# Mutating a nanobody against a CDI immunity protein

The target was a CDI immunity protein domain-containing protein from *Pseudobutyrivibrio*.

Target sequence: MDLLQELLFLVFQVDGKLDTTAMLRLADNKAAGIEGITCSYNPDDEDYRDGYVTIDYWLGIEDETQYIEKEKFYNALSKLCDKHLEINPEDGEKIRKYLYKIKNDLKI

Starting nanobody, numbered sequentially: QVQLQESGGGLVQPGGSLRLSCAASGDVSSIDILGWYRQSPGKQRELVATISNSGRTLHVYSVKGRFTISRENAKNAWYLQMNSLKPEDTGVYYCHAVWDFFPTSWGQGTQVTVSS

Co-folded model of the target and the binder:
Amino acid sequence: MDLLQELLFLVFQVDGKLDTTAMLRLADNKAAGIEGITCSYNPDDEDYRDGYVTIDYWLGIEDETQYIEKEKFYNALSKLCDKHLEINPEDGEKIRKYLYKIKNDLKI
Amino acid sequence: QVQLQESGGGLVQPGGSLRLSCAASGDVSSIDILGWYRQSPGKQRELVATISNSGRTLHVYSVKGRFTISRENAKNAWYLQMNSLKPEDTGVYYCHAVWDFFPTSWGQGTQVTVSS
Repeated sequence: MDLLQELLFLVFQVDGKLDTTAMLRLADNKAAGIEGITCSYNPDDEDYRDGYVTIDYWLGIEDETQYIEKEKFYNALSKLCDKHLEINPEDGEKIRKYLYKIKNDLKI
Repeated sequence: QVQLQESGGGLVQPGGSLRLSCAASGDVSSIDILGWYRQSPGKQRELVATISNSGRTLHVYSVKGRFTISRENAKNAWYLQMNSLKPEDTGVYYCHAVWDFFPTSWGQGTQVTVSS
């Protein structure tokens, strides 16, 4: 599994559901994560690269930074949200609001 | 479905070592991520370490350098080697498997007590 998929499993999933708190943090702060793995498109971050989402992974055996094209990141996150909404349609308004903000901030 | 069973907990003095085991049965080839979590009395369950199906590991800062998560494919088993144990490591340790993003399974837990 690549680092983008690992981020989605560790940061955007909790107890068998989409982590909507992580979605809110991403929408509000242009960054989200747990201890040891984060994603960011906040221009104030040291390793910011325009057009990319940066994934930092630093509590493994080796530290790793990857730059994921913003469209690839958004499409993967959106697909995870769709999978969640198949079972939890009541979350639809909140999740679509967060995705709209994220898409806007990514300039897609 | 995946079933998980932890073992290897116990009472140990500060500075000691334990090795926790997580045995998996059922559709074990489907597991994408296995993690160890711990819960101290009165606290929420917290992540300790994970290992993905690609072998990438993550250890939280409080255990990095002391604990090592590992996998033994031939036995469908995962381990948490716990060295230099401290009283704050006391808690119930759970293994947790996730596949296809949302389906999950938890073990029953094993007690680790670090006390002089």

All structures and binding changes here were predicted by computation, not observed.

## Candidate 1

Mutating the binder's phenylalanine 101 to tryptophan gave what was probably a worse binder in the predictions. In CDR3, Phe101 had rested against the target's Gln5 and Leu80. Tryptophan also reached Met1, Phe9 and Lys83, so touching more of the target was no guarantee of improvement. Phenylalanine stayed.

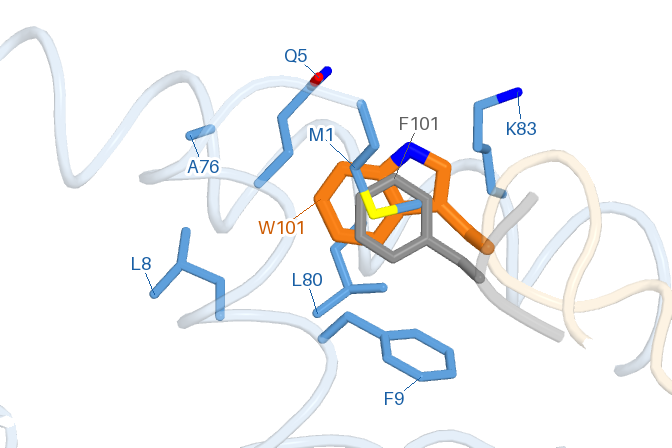
Phenylalanine 101 to tryptophan near Gln5, Phe9 and Leu80, with the old side chain gray, the new one orange and target residues blue. The close-ups each come from a single predicted structure, whose polar contacts are dashed; the text counts only contacts that most of the models share.

## Candidate 2

With isoleucine 33 to phenylalanine and arginine 56 to leucine, predicted binding was weaker than for the starting design, which was kept. In CDR1, Phe33 added the target's Leu10 to isoleucine's contacts with Met1, Glu6 and Phe9. In CDR2, Leu56 still met the target's Leu3 but lacked arginine's salt bridge to Glu6, a possible cost.

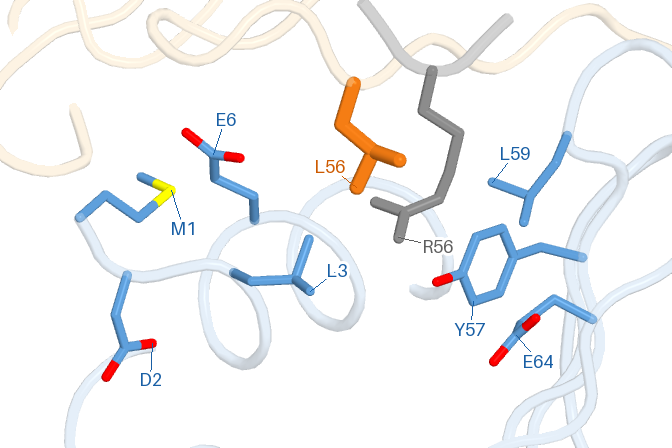
Arginine 56 to leucine near the target's Leu3 and Glu6.

## Candidate 3

Combining isoleucine 33 to phenylalanine, arginine 56 to leucine and threonine 57 to isoleucine raised predicted affinity, and all three were carried forward. Only Ile57 distinguished this candidate from the previous one, yet it merely grazed the target's Trp58, Leu59 and Gly60. It may have acted indirectly by settling CDR2, since Leu56 now reached the target's Leu7 and Tyr57 as well.

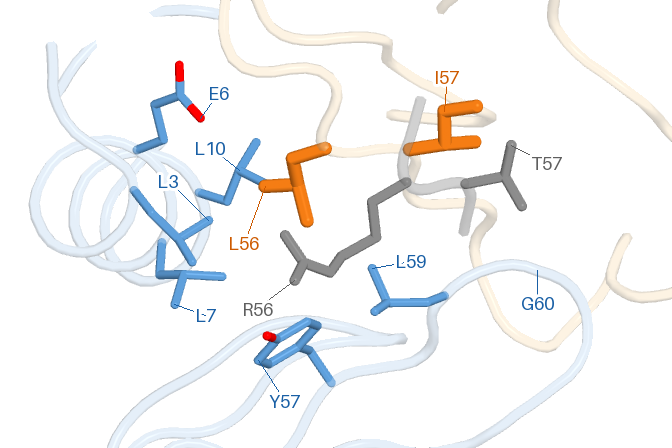
Arginine 56 to leucine and threonine 57 to isoleucine near the target's Leu3, Leu7 and Leu59.

## Candidate 4

Leucine 58 to tyrosine strengthened predicted binding and joined the best design so far. This CDR2 leucine had lain against the target's Leu10 and Ile37. Tyrosine extended to Ile34 and Leu59 and hydrogen-bonded to the backbone of Glu35. Its ring and hydroxyl seemed well matched to a hydrophobic patch edged by exposed backbone.

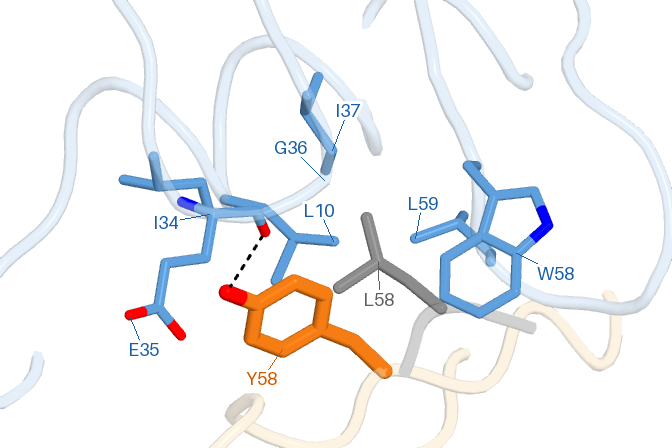
Leucine 58 to tyrosine near the target's Leu10, Ile34, Glu35 and Ile37.

## Candidate 5

After phenylalanine 33 to leucine and leucine 56 to threonine, the binder was expected to bind more loosely. Leu33 retained only the target's Phe9, giving up Met1, Glu6 and Leu10, while Thr56 kept Leu59 but lost Leu3. Either smaller side chain could have been responsible, and neither was adopted.

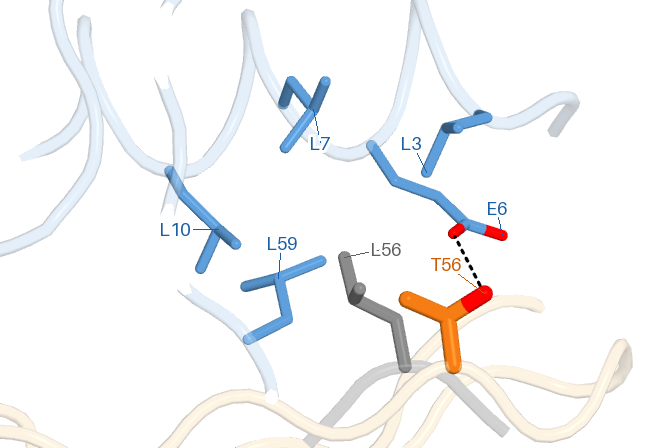
Leucine 56 to threonine near the target's Leu3 and Leu59.

## Candidate 6

For threonine 104 to asparagine, computed affinity hardly departed from the best design so far, which stood. Both CDR3 side chains only brushed the target's Gly16, consistent with a peripheral position.

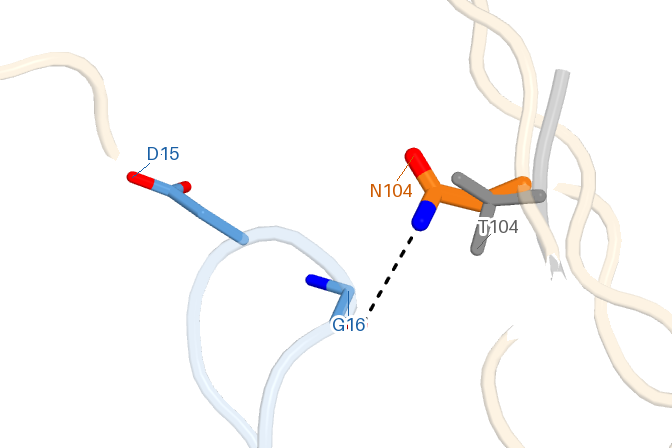
Threonine 104 to asparagine near the target's Asp15 and Gly16.

## Candidate 7

Serine 54 to glycine with tyrosine 58 to glutamate was predicted to make a far worse binder and was dropped. No reliable complex emerged, leaving the new contacts unknown. Glycine removed the hydroxyl that had bonded to the target's Glu6, and glutamate would have brought charge to the hydrophobic patch near Ile37.

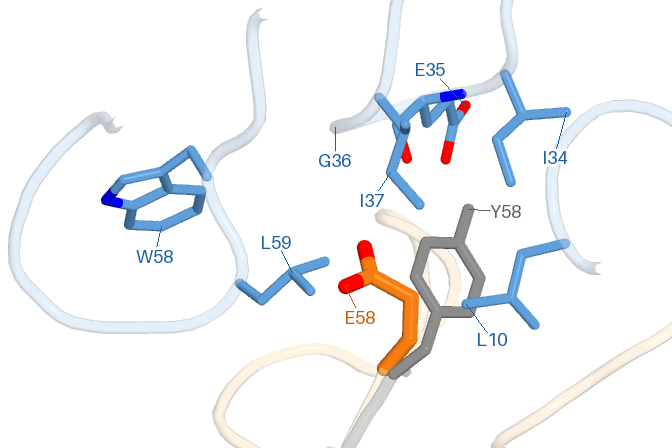
Tyrosine 58 to glutamate, laid onto the earlier pose, near the target's Leu10, Glu35 and Ile37.

## Candidate 8

With serine 52 to asparagine and phenylalanine 101 to glycine, modelled binding was much weaker, so neither was kept. Gly101 gave up the ring's packing against the target's Met1, Gln5, Lys79, Leu80 and Lys83. In CDR2, Asn52 preserved serine's hydrogen bond to the target's Glu6, but neighbouring Ser54 lost its own. Both mutations may have contributed.

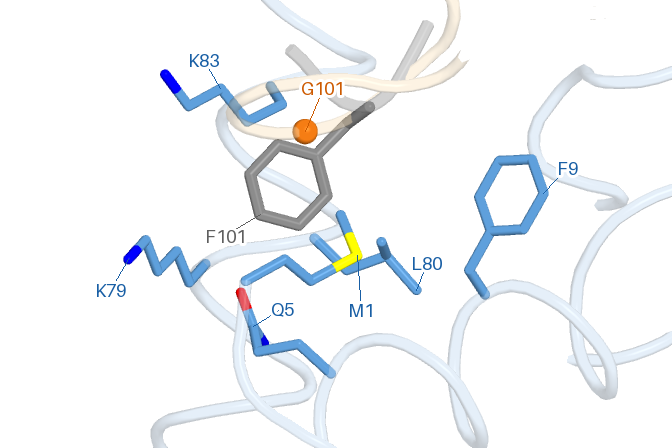
Phenylalanine 101 to glycine near the target's Met1, Gln5, Leu80 and Lys83.

## Candidate 9

The affinity predicted for phenylalanine 33 to tyrosine was lower than that of the best design so far. Tyrosine gained a hydrogen bond to the backbone of the target's Glu6 but lost Leu10. That bond apparently did not repay the lost packing and the removal of water from the hydroxyl. Phe33 remained.

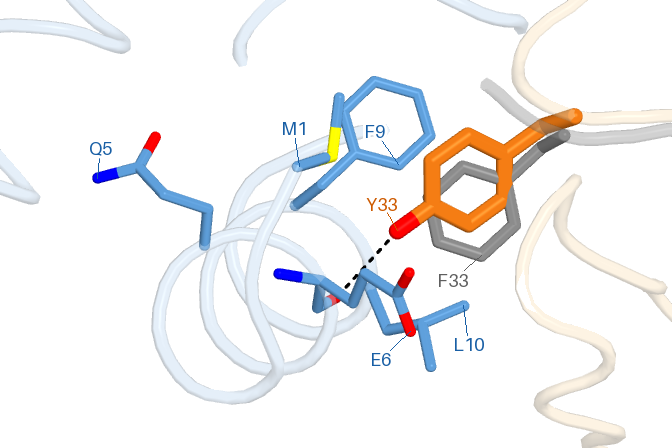
Phenylalanine 33 to tyrosine near the target's Glu6, Phe9 and Leu10.

## Candidate 10

Phenylalanine 33 to methionine with tyrosine 58 to phenylalanine left predicted binding about unchanged and was not adopted. Flexible, nonpolar Met33 reproduced the ring's contacts. Phe58 held the target's Leu10 and Ile37 and gained Gly36, but lost Ile34, Leu59 and the bond to Glu35. The hydroxyl seemed dispensable here, unless methionine compensated.

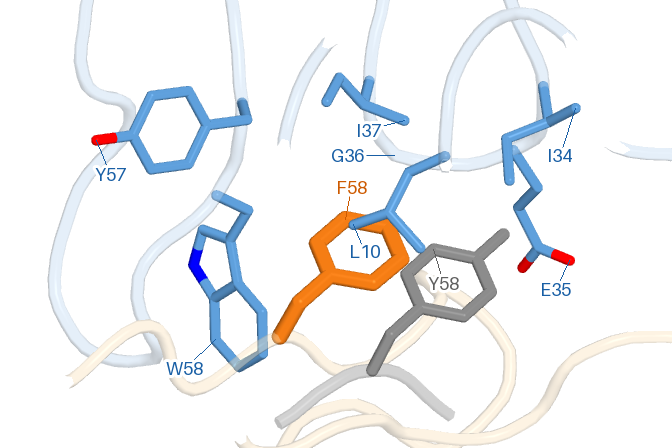
Tyrosine 58 to phenylalanine near the target's Leu10, Gly36 and Ile37.

## Candidate 11

After serine 52 to glycine and phenylalanine 102 to leucine, the binder was expected to bind much as before, and neither was retained. Gly52 lost the hydrogen bond to the target's Glu6, though the binder's Asn53 backbone supplied another. In CDR3, Leu102 kept the target's Lys83 and gained Ile87 but left Phe9, Lys17, Leu18, Leu80 and His84. The contacts did not explain why this cost so little.

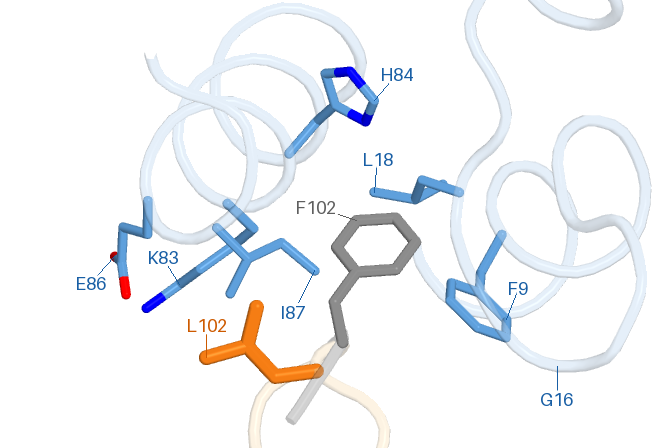
Phenylalanine 102 to leucine near the target's Leu18, Lys83 and Ile87.

## Candidate 12

For isoleucine 57 to threonine with tyrosine 58 to phenylalanine, computed affinity declined steeply, and both were discarded. Phe58 again lacked the bond to the target's Glu35, while either residue at 57 scarcely reached Leu59. Since Phe58 had been tolerated in candidate 10, suspicion fell on Thr57, echoing candidates 2 and 3.

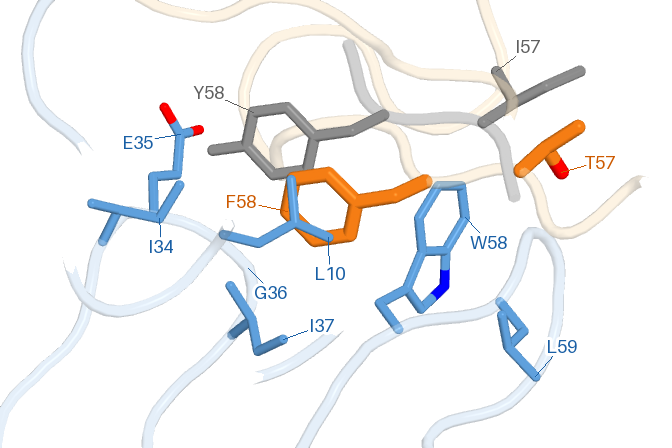
Tyrosine 58 to phenylalanine and isoleucine 57 to threonine near the target's Glu35, Ile37 and Leu59.

## Candidate 13

Together, leucine 56 to aspartate, tyrosine 58 to leucine and phenylalanine 101 to tyrosine gave a far worse predicted binder and were set aside. Asp56 made no lasting contact, and the binder's Ser52 and Ser54 released the target's Glu6, perhaps because like charges repelled. Leu58 lost the target's Leu10, Ile34, Glu35 and Ile37. Tyr101 gained a hydrogen bond to Gln5 but lost Leu80. No single cause could be separated out.

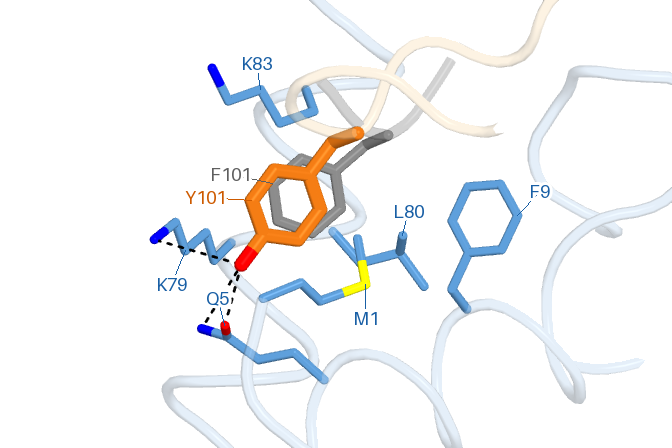
Phenylalanine 101 to tyrosine near the target's Gln5 and Leu80.

## Candidate 14

With tyrosine 58 to arginine and valine 98 to isoleucine, predicted binding was far weaker, and neither went forward. The complex could not be modelled with confidence. Arginine would have placed charge on the hydrophobic patch, while isoleucine added bulk where CDR3's Val98 already touched the target's Phe9.

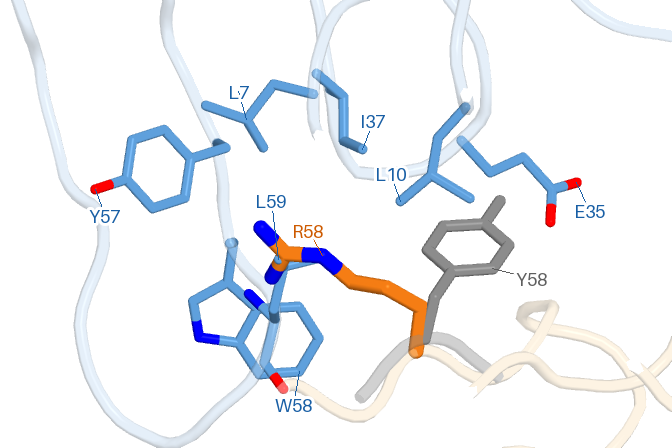
Tyrosine 58 to arginine, laid onto the earlier pose, near the target's Leu10, Ile37 and Leu59.

## Candidate 15

Serine 52 to asparagine with threonine 104 to asparagine had much lower predicted affinity and was dropped. Asn104 hydrogen-bonded to the backbone of the target's Gly16 and had been neutral alone, which implicated Asn52. As in candidate 8, Asn52 held the target's Glu6 while the binder's Ser54 let go, suggesting that the longer side chain disturbed this arrangement.

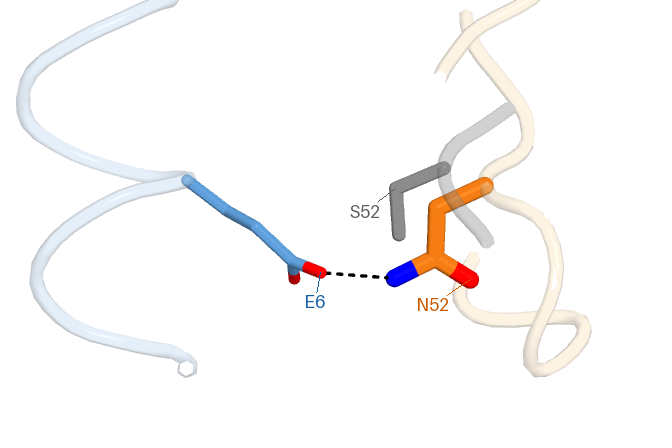
Serine 52 to asparagine beside the target's Glu6.

## Candidate 16

Leucine 56 to valine sharply weakened predicted binding, so leucine stayed. It had packed against the target's Leu3 and Leu59, which the shorter valine only skimmed. The binder's Tyr58 also lost Leu59. Position 56 apparently needed reach as well as hydrophobicity.

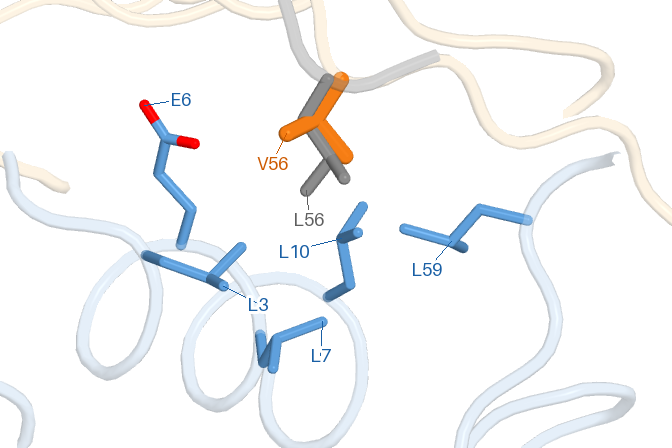
Leucine 56 to valine near the target's Leu3 and Leu59.

## Candidate 17

After valine 98 to alanine and threonine 104 to asparagine, the binder was expected to bind more tightly, and both entered the best design so far. Ala98 largely withdrew from the target's Phe9, which the binder's Phe101 now contacted, and Asn104 bonded to the backbone of the target's Gly16. Since Asn104 alone had been neutral, alanine may have let CDR3 settle better, by itself or together with that bond.

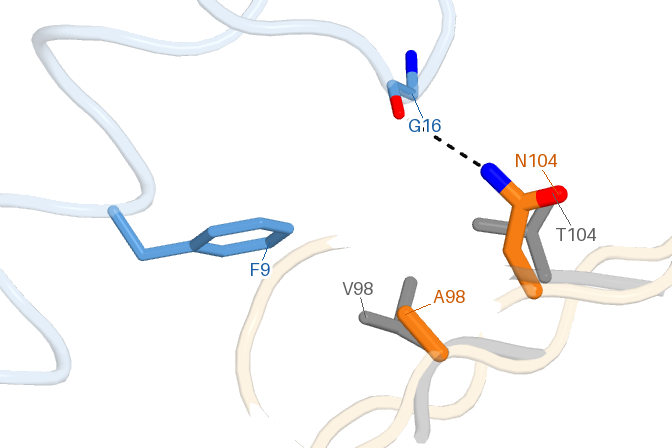
Valine 98 to alanine and threonine 104 to asparagine near the target's Phe9 and Gly16.

## Candidate 18

For phenylalanine 102 to leucine, computed affinity fell far below the best design so far, and Phe102 stayed. The ring had nestled among the target's Phe9, Gly16, Lys17, Leu18, Leu80, Lys83 and His84. Leucine only grazed Asp15 and Gly16, and the binder shifted position. The ring seemed to anchor this design, although candidate 11, with different residues at 52, 98 and 104, had tolerated its loss.

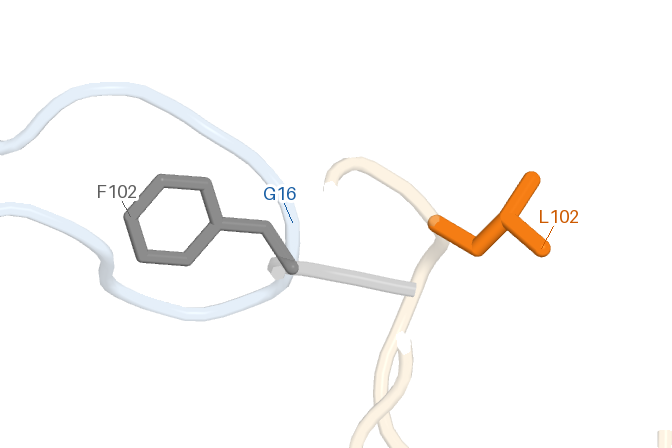
Phenylalanine 102 to leucine near the target's Gly16, with the old binder laid onto the new pose.

## Candidate 19

Tyrosine 58 to valine was predicted to give a far worse binder and was not kept. Valine retained the target's Leu10 and Ile37 but lost Ile34, Leu59 and the bond to Glu35. It was probably too small to cover the patch.

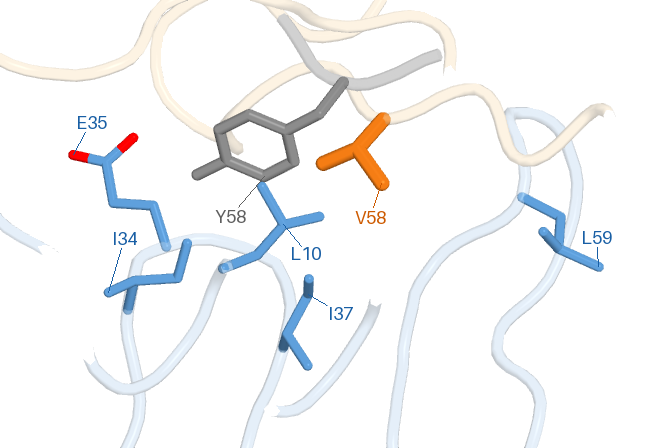
Tyrosine 58 to valine near the target's Leu10, Ile34, Ile37 and Leu59.

## The resulting design

Candidate 17 was the best overall, with a confidently modelled interface and far better predicted binding than the start. It carried the mutations to Phe33, Leu56, Ile57, Tyr58, Ala98 and Asn104.

Its sequence: QVQLQESGGGLVQPGGSLRLSCAASGDVSSIDFLGWYRQSPGKQRELVATISNSGLIYHVYSVKGRFTISRENAKNAWYLQMNSLKPEDTGVYYCHAAWDFFPNSWGQGTQVTVSS

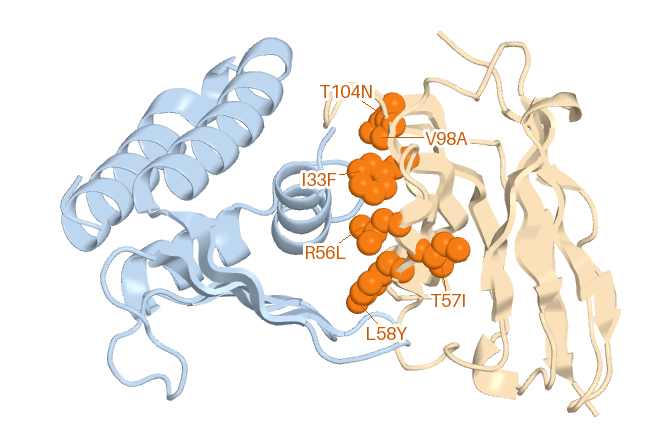
The whole final complex, with the target pale blue, the binder pale orange and side chains differing from the start as orange spheres.

## What the target wanted

The predictions favored an aromatic ring at binder position 58, preferably tyrosine, covering the target's Leu10, Ile34, Ile37 and Leu59 and bonding to the Glu35 backbone. They favored phenylalanine at 101 and 102 against the target's helices around Phe9, Leu80 and Lys83. Position 33 suited phenylalanine, or possibly methionine, reaching Leu10. Leucine at 56 and isoleucine at 57 worked together, as did alanine at 98 and asparagine at 104.

Polar contacts completed the modelled interface. The binder's Ser52 and Ser54 held the target's Glu6, Asp100 paired with Lys83, and framework residues Tyr37, Arg45 and Tyr61 engaged Gln13, Asp15 and Glu35, respectively. Of these binder positions, only the serines were varied.

The predictions argued against valine at 56 or 58, tyrosine at 33, tryptophan at 101 and, in most settings, trimming the CDR3 rings. On evidence from combined mutations, they also disfavored charge at 58, aspartate at 56, asparagine at 52 and threonine at 57.